The target was an HTH hxlR-type domain-containing protein from Bacteroidota.

Target sequence: MQEDKIEICPCQEAMDLMSGKWTMTIINTLMTGKMRFKVLERSIPGINTRMLVKELKQLEKTGVLIRTAYATVPPTVEYVLSEKGISLTPVLIAVQEWALKNIHTNNI

Starting minibinder: MSLEEEFFSIFDELMNNFGFKEEKESYKKIFEEMVEGGASVEAFLKVLRKLAEIHDERGQSETILPFQITLNRLLNAFIRLRVEKLEEAEANQ

Backbone model:
Amino acid sequence: MQEDKIEICPCQEAMDLMSGKWTMTIINTLMTGKMRFKVLERSIPGINTRMLVKELKQLEKTGVLIRTAYATVPPTVEYVLSEKGISLTPVLIAVQEWALKNIHTNNI
Amino acid sequence: MSLEEEFFSIFDELMNNFGFKEEKESYKKIFEEMVEGGASVEAFLKVLRKLAEIHDERGQSETILPFQITLNRLLNAFIRLRVEKLEEAEANQ
């Protein structure tokens, strides 16, 4: 029998993973495929370079996305959702559908 | 402009501007069936990912930014359209 500390609800652990201001937006933007840094930055209105760098590093650290550097001329860096990140896709879609149906922000 | 008209306007941009003109009628039939048949967003996203793979394999680097923006616009339009259709079905009960 395991005598562990009080266990955190799995829902809370998932929410902590996605808690950054731009985290869900970045994942949503990468849902359609790999992107270079500038493509991502231009695809997300209101994000700045420092915020994007910070969020991408955190997402890489948690295993949600993969950063690949290619030895091209000039060098190319691409970001793509990992298998873990892709497995979040149904969750994020459900959140978006729920929000569209229940929050009614389209009036403003 | 209706959400369905907006969706197919974005579809037309994608096909016409990013090397898919020859396949446009075939993809249009697929997209119409997905919209009318109530396809899941996940199923639709798989189709978009395949288009992204084809575009990448064709080496069209000069258009990669506007292509990827257009794909994201199309995904977001599909999500909105699907929610609208579900709400309309509920309202007709």

All structures and binding effects here were computed rather than measured, and may be mistaken.

The first mutant was Leu65Val, in binder helix 4, where leucine rested against the target's Val39 and Arg42. The mutation seemed not to matter for predicted binding. Valine reached the same two residues, suggesting that a smaller aliphatic side chain sufficed. The starting design remained the parent.

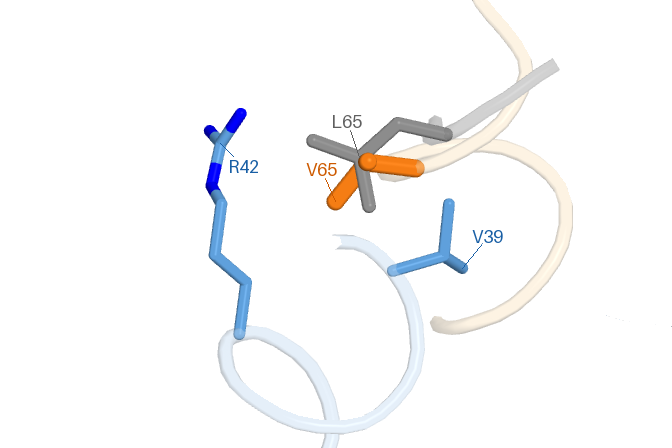
Leu65Val beside target Val39 and Arg42, with the old side chain gray, the new one orange and target residues blue. The close-ups each come from a single predicted structure, whose polar contacts are dashed; only those that persist from model to model count as bonds in the text.

Ile79Val+Arg80Phe changed two helix 4 neighbours: Ile79 grazed target Gln96, Glu97 and Leu100, and Arg80 leaned on Leu100. Grafting the pair onto the parent loosened its modelled grip. The complex could not be placed reliably, so no contacts were available to explain the loss.

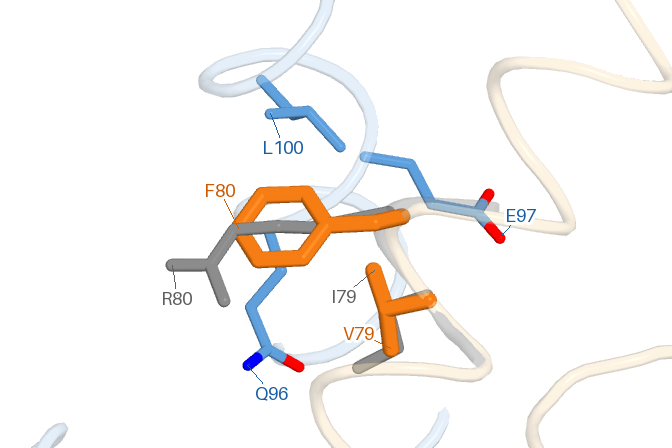
Ile79Val+Arg80Phe with target Gln96, Glu97 and Leu100.

Gln68Arg replaced a helix 4 glutamine that hydrogen-bonded to the target's Lys34 backbone and touched Met35 and Val39. Predicted affinity improved greatly, and this mutant became the parent. Arginine bonded to the backbone of target Thr32, Gly33 and Lys34 and to the Thr32 side chain. Its long reach and several hydrogen-bond donors probably suited this loop's exposed oxygens.

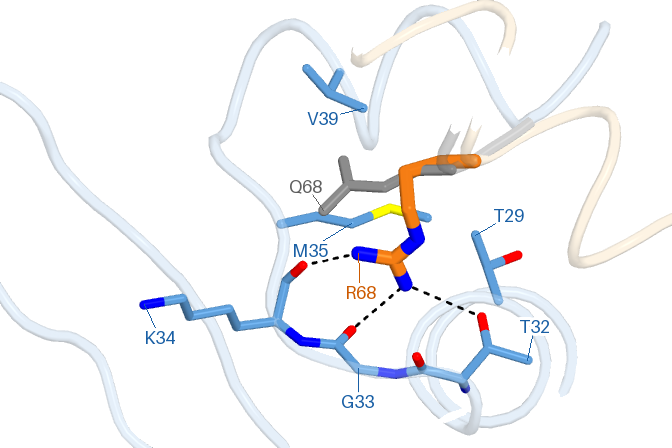
Gln68Arg with target Thr32, Gly33, Lys34 and Met35.

In helix 4, Asn72Ser+Glu87Asp shortened an asparagine bonded to target Thr32 and the Thr29 backbone, and a glutamate that skimmed target Lys101. The pair seemed to hurt predicted binding. Asp87 formed a salt bridge with Lys101, but Ser72 made no lasting contact, probably being too short to replace asparagine's hydrogen bonds.

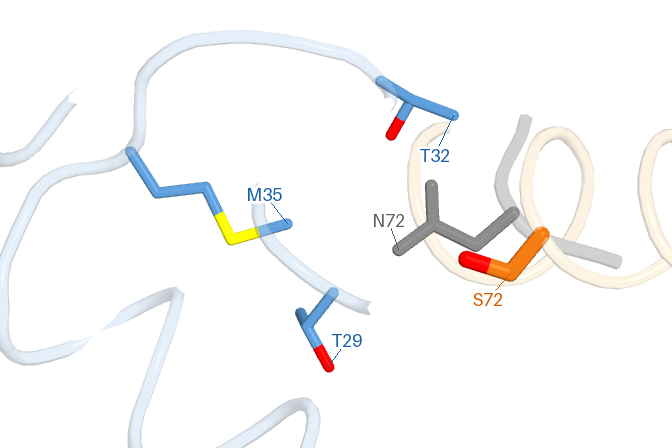
Asn72Ser with target Thr29, Thr32 and Met35.

Arg49His+Arg82Lys replaced two arginines. Arg49, in helix 3, bonded to the target's Met31 backbone and touched Thr32, while Arg82, in helix 4, paired with target Glu97. Together the mutations greatly loosened the modelled grip. His49 kept both contacts, but Lys82 disengaged, and binder Asp56 lost its salt bridge to target Lys34. The lost bridges may have contributed, though neither mutation was tested alone.

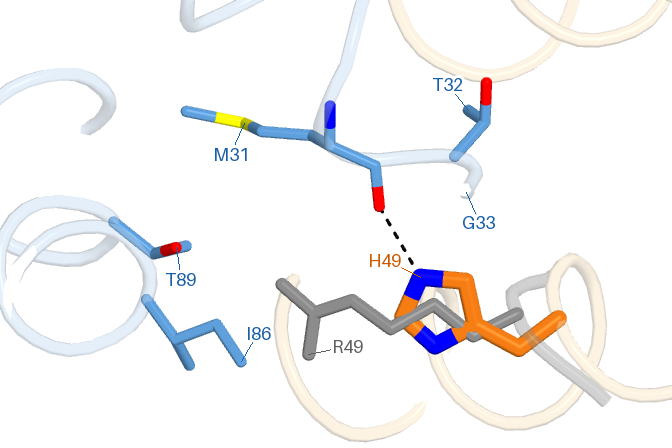
Arg49His with target Met31, Thr32 and Gly33.

Glu42Phe put a ring in helix 3 where glutamate met target Pro90. Predicted affinity fell below the parent's. Phenylalanine contacted target Thr89 as well as Pro90, while the bridge from binder Arg82 to target Glu97 disappeared. The added packing apparently did not repay the loss of a charged side chain or the disturbance elsewhere.

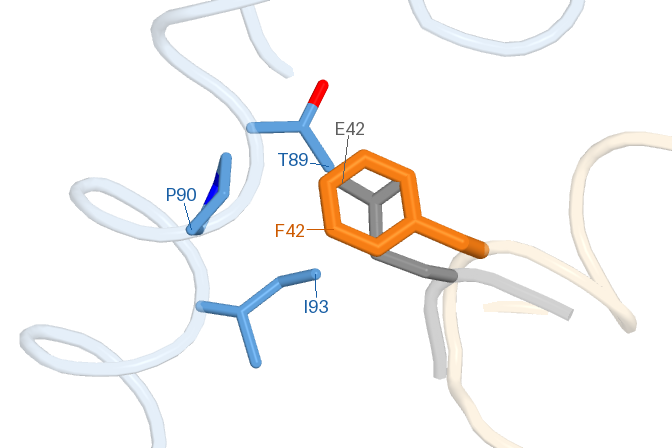
Glu42Phe with target Thr89, Pro90 and Ile93.

Ile79His+Arg82His replaced the isoleucine lying loosely by target Gln96, Glu97 and Leu100, and the arginine paired with Glu97. This appeared to harm computed binding. His79 packed more extensively and bonded to target Gln96, but His82 made no stable contact, and binder Asn72 and Leu75 lost their holds on target Thr29 and Met31. Those losses may have outweighed the local gain.

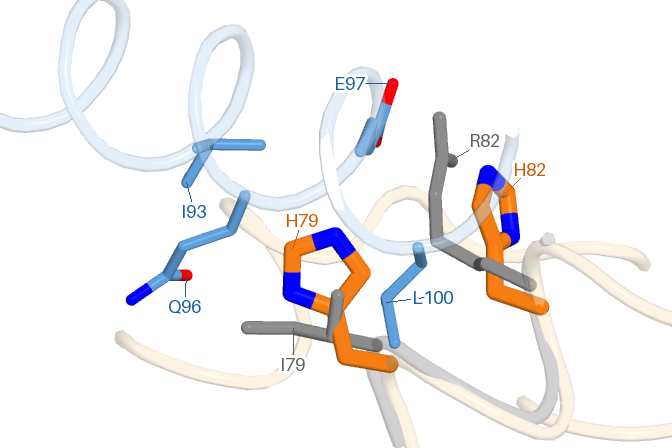
Ile79His+Arg82His with target Ile93, Gln96, Glu97 and Leu100.

Leu48Ala+Ser61Trp trimmed a helix 3 leucine lying against target Thr32 and enlarged a loop serine with no regular partner. Adding both tightened the modelled grip, and this mutant became the parent. Ala48 and Trp61 only brushed target Thr32 and Arg36, respectively. Binder Ile64 gained contact with target Val39, while Arg82 lost its bridge to target Glu97. A small shift in seating was possible, but the contacts did not clearly explain the gain.

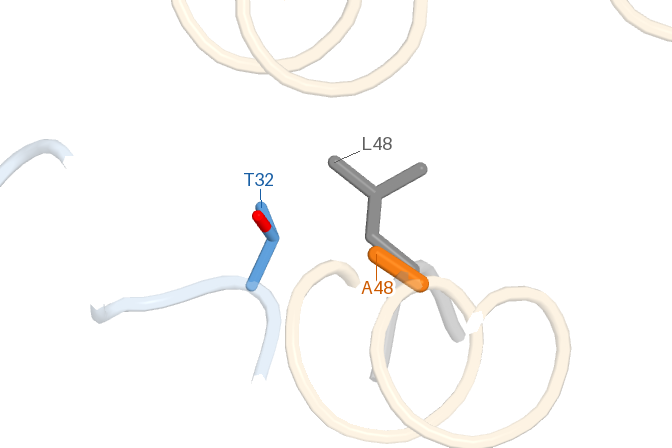
Leu48Ala with target Thr32.

Ala52Ser+Ile79Lys altered two marginal contacts, that of Ala52 in helix 3 with target Thr32 and that of Ile79 with target Gln96, Glu97 and Leu100. Predicted affinity dropped sharply. Ser52 bonded to the target's Thr32 backbone and Lys79 to its Asn28 and Gln96, but the binder's Asp56 salt bridge and one Asn72 hydrogen bond vanished. The new bonds may not have covered the cost of stripping water from polar groups.

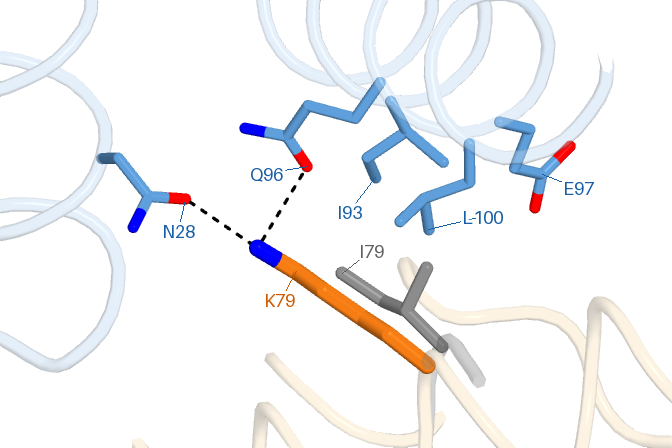
Ile79Lys with target Asn28, Gln96, Glu97 and Leu100.

Arg49Asp+Val83Phe reversed the charge beside target Met31 and Thr32 and enlarged a helix 4 valine seated on target Glu97 and Leu100. The pair seemed to hurt predicted binding badly, and no dependable model of the complex emerged. Aspartate could not donate arginine's hydrogen bond, and phenylalanine may have crowded the target helix, but their effects could not be separated.

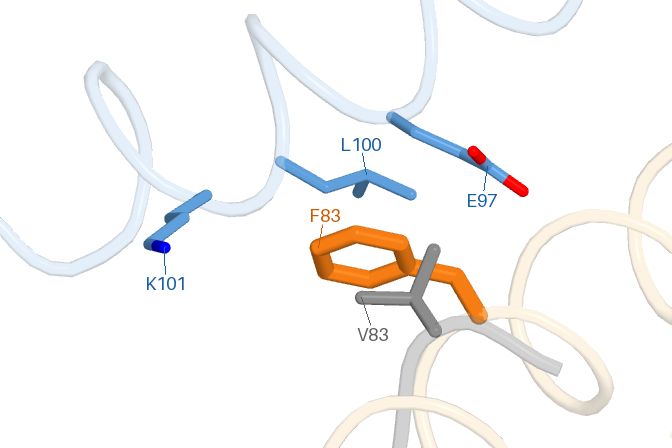
Val83Phe with target Glu97, Leu100 and Lys101.

Arg68Gln+Ile69Leu removed the arginine bonded to the target's Thr32–Lys34 loop and changed its neighbour, which just reached target Ser43. Grafting these onto the parent greatly weakened its modelled grip. Leu69 settled against Ser43, while Gln68 touched target Met35 and Val39 without bonding to the loop. Given the earlier effect of Gln68Arg alone, losing arginine was the likely cause.

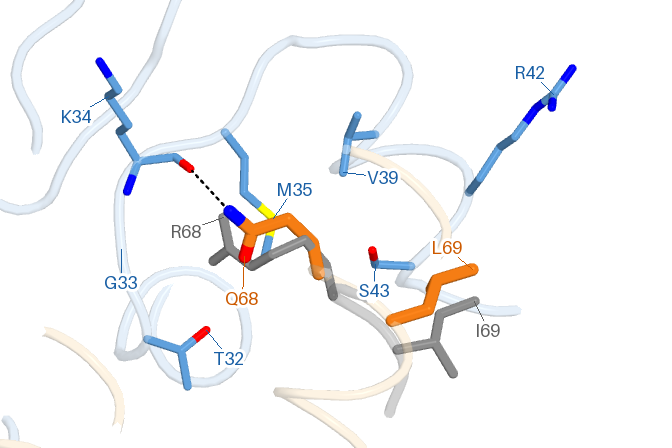
Arg68Gln+Ile69Leu with target Thr32 through Met35, Val39 and Ser43.

Leu65Ser+Leu71Ala shrank two helix 4 leucines, the first on target Val39 and Arg42, the second on target Thr32. Computed affinity fell far below the parent's. Ser65 still met Val39 and bonded to Arg42, but Ala71 scarcely reached Thr32, and binder Arg68 lost its bond to that residue's backbone. Reduced nonpolar packing was a plausible cause.

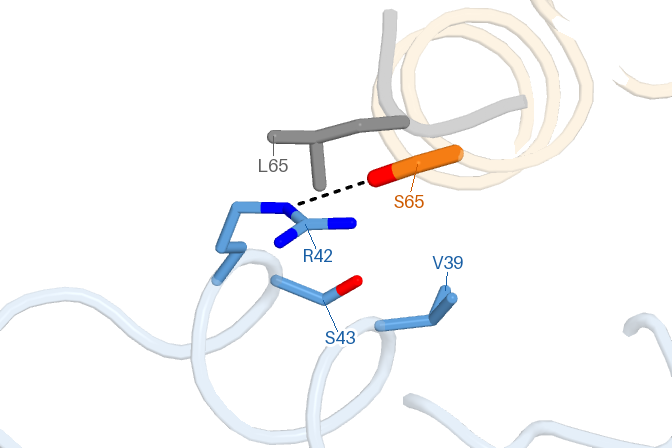
Leu65Ser with target Val39, Arg42 and Ser43.

Asp56Ser+Leu65Phe changed a helix 3 aspartate, paired with target Lys34 but near the like-charged Glu78, and the leucine on target Val39 and Arg42. Predicted binding appeared to suffer greatly. Ser56 lost steady contact, and Phe65 kept only Arg42. The salt bridge may have been worth more than relief from repulsion, or the ring may have fitted poorly.

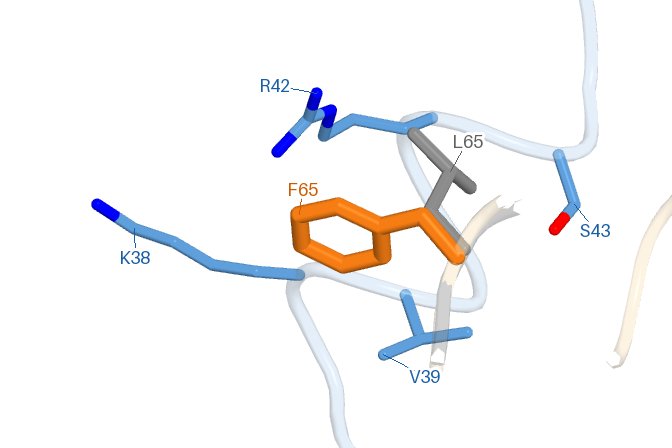
Leu65Phe with target Lys38, Val39, Arg42 and Ser43.

Ile79Glu introduced an acid where isoleucine lightly met target Gln96, Glu97 and Leu100. This mutation alone greatly loosened the parent's modelled grip. Glutamate merely grazed target Asn28, Gln96 and Leu100, and binder Leu75 came away from target Met31. A partly sheltered charge near the target's Glu97 was probably costly.

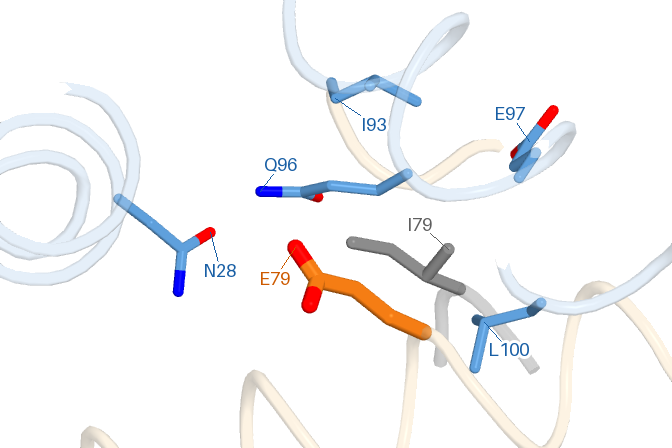
Ile79Glu with target Asn28, Gln96, Glu97 and Leu100.

Ile64Glu+Asn76Lys added two charges to helix 4, where Ile64 contacted target Val39 and Asn76 skimmed target Asn28 and Gln96. Predicted affinity improved, and this mutant became the parent. Glu64 kept the Val39 contact and formed a salt bridge with target Arg36, whereas Lys76 found no steady partner. The bridge was a plausible source of the gain, although the mutations were only tested together.

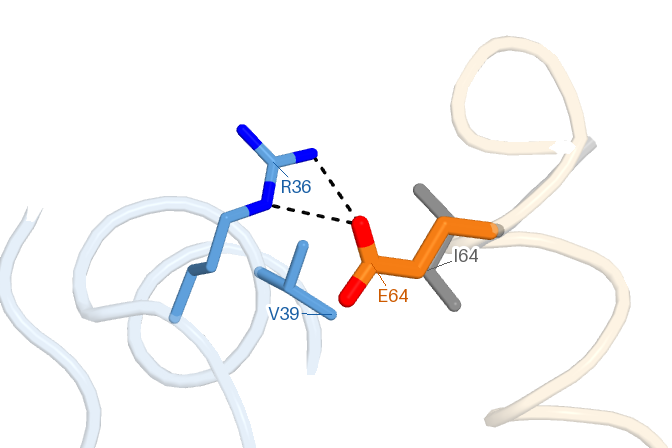
Ile64Glu with target Arg36 and Val39.

Leu45Trp enlarged a helix 3 leucine resting on target Met31. It seemed to hurt predicted binding severely. Tryptophan bonded to the Met31 backbone and also reached target Ile86 and Thr89, but binder Leu75 and Arg80 lost contact with target Thr32 and Leu100. The bulky ring probably disturbed the seating of helix 4.

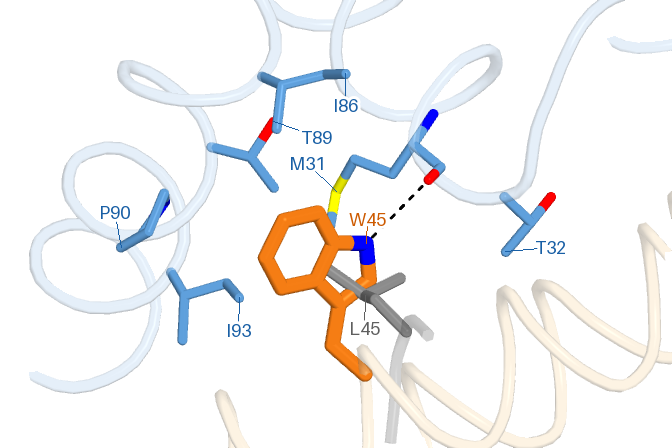
Leu45Trp with target Met31, Ile86 and Thr89.

The best design overall carried Leu48Ala+Ser61Trp+Ile64Glu+Gln68Arg+Asn76Lys. It ranked far above the start in predicted binding, and its interface was modelled with confidence.

Final sequence: MSLEEEFFSIFDELMNNFGFKEEKESYKKIFEEMVEGGASVEAFLKVARKLAEIHDERGQWETELPFRITLNRLLKAFIRLRVEKLEEAEANQ

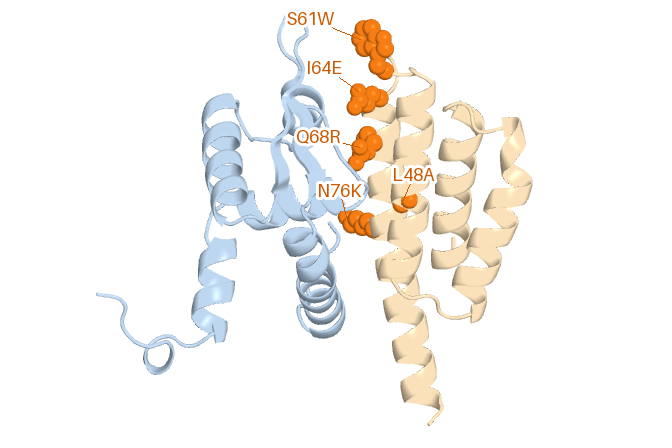
The final complex, with the target pale blue, the binder pale orange and side chains that differ from the start as orange spheres.

The predictions favored a binder that gripped the target's Thr32–Lys34 loop with hydrogen bonds, above all through arginine at position 68, supported by Asn72 and Arg49. Around these they favored medium-sized aliphatic side chains: binder Leu45, Leu71 and Leu75 against target Met31 and Thr32, leucine or valine at 65 against target Val39, and Ile79 and Val83 by target Leu100. Acids at binder positions 56, 64 and 90 complemented target Lys34, Arg36 and Lys101.

Single mutations argued against tryptophan at 45, phenylalanine at 42 and glutamate at 79. Paired mutations argued, less directly, against other replacements at 79 and against shortening 56, 71 or 72. Extra local contacts often failed to raise predicted affinity when established contacts elsewhere were lost.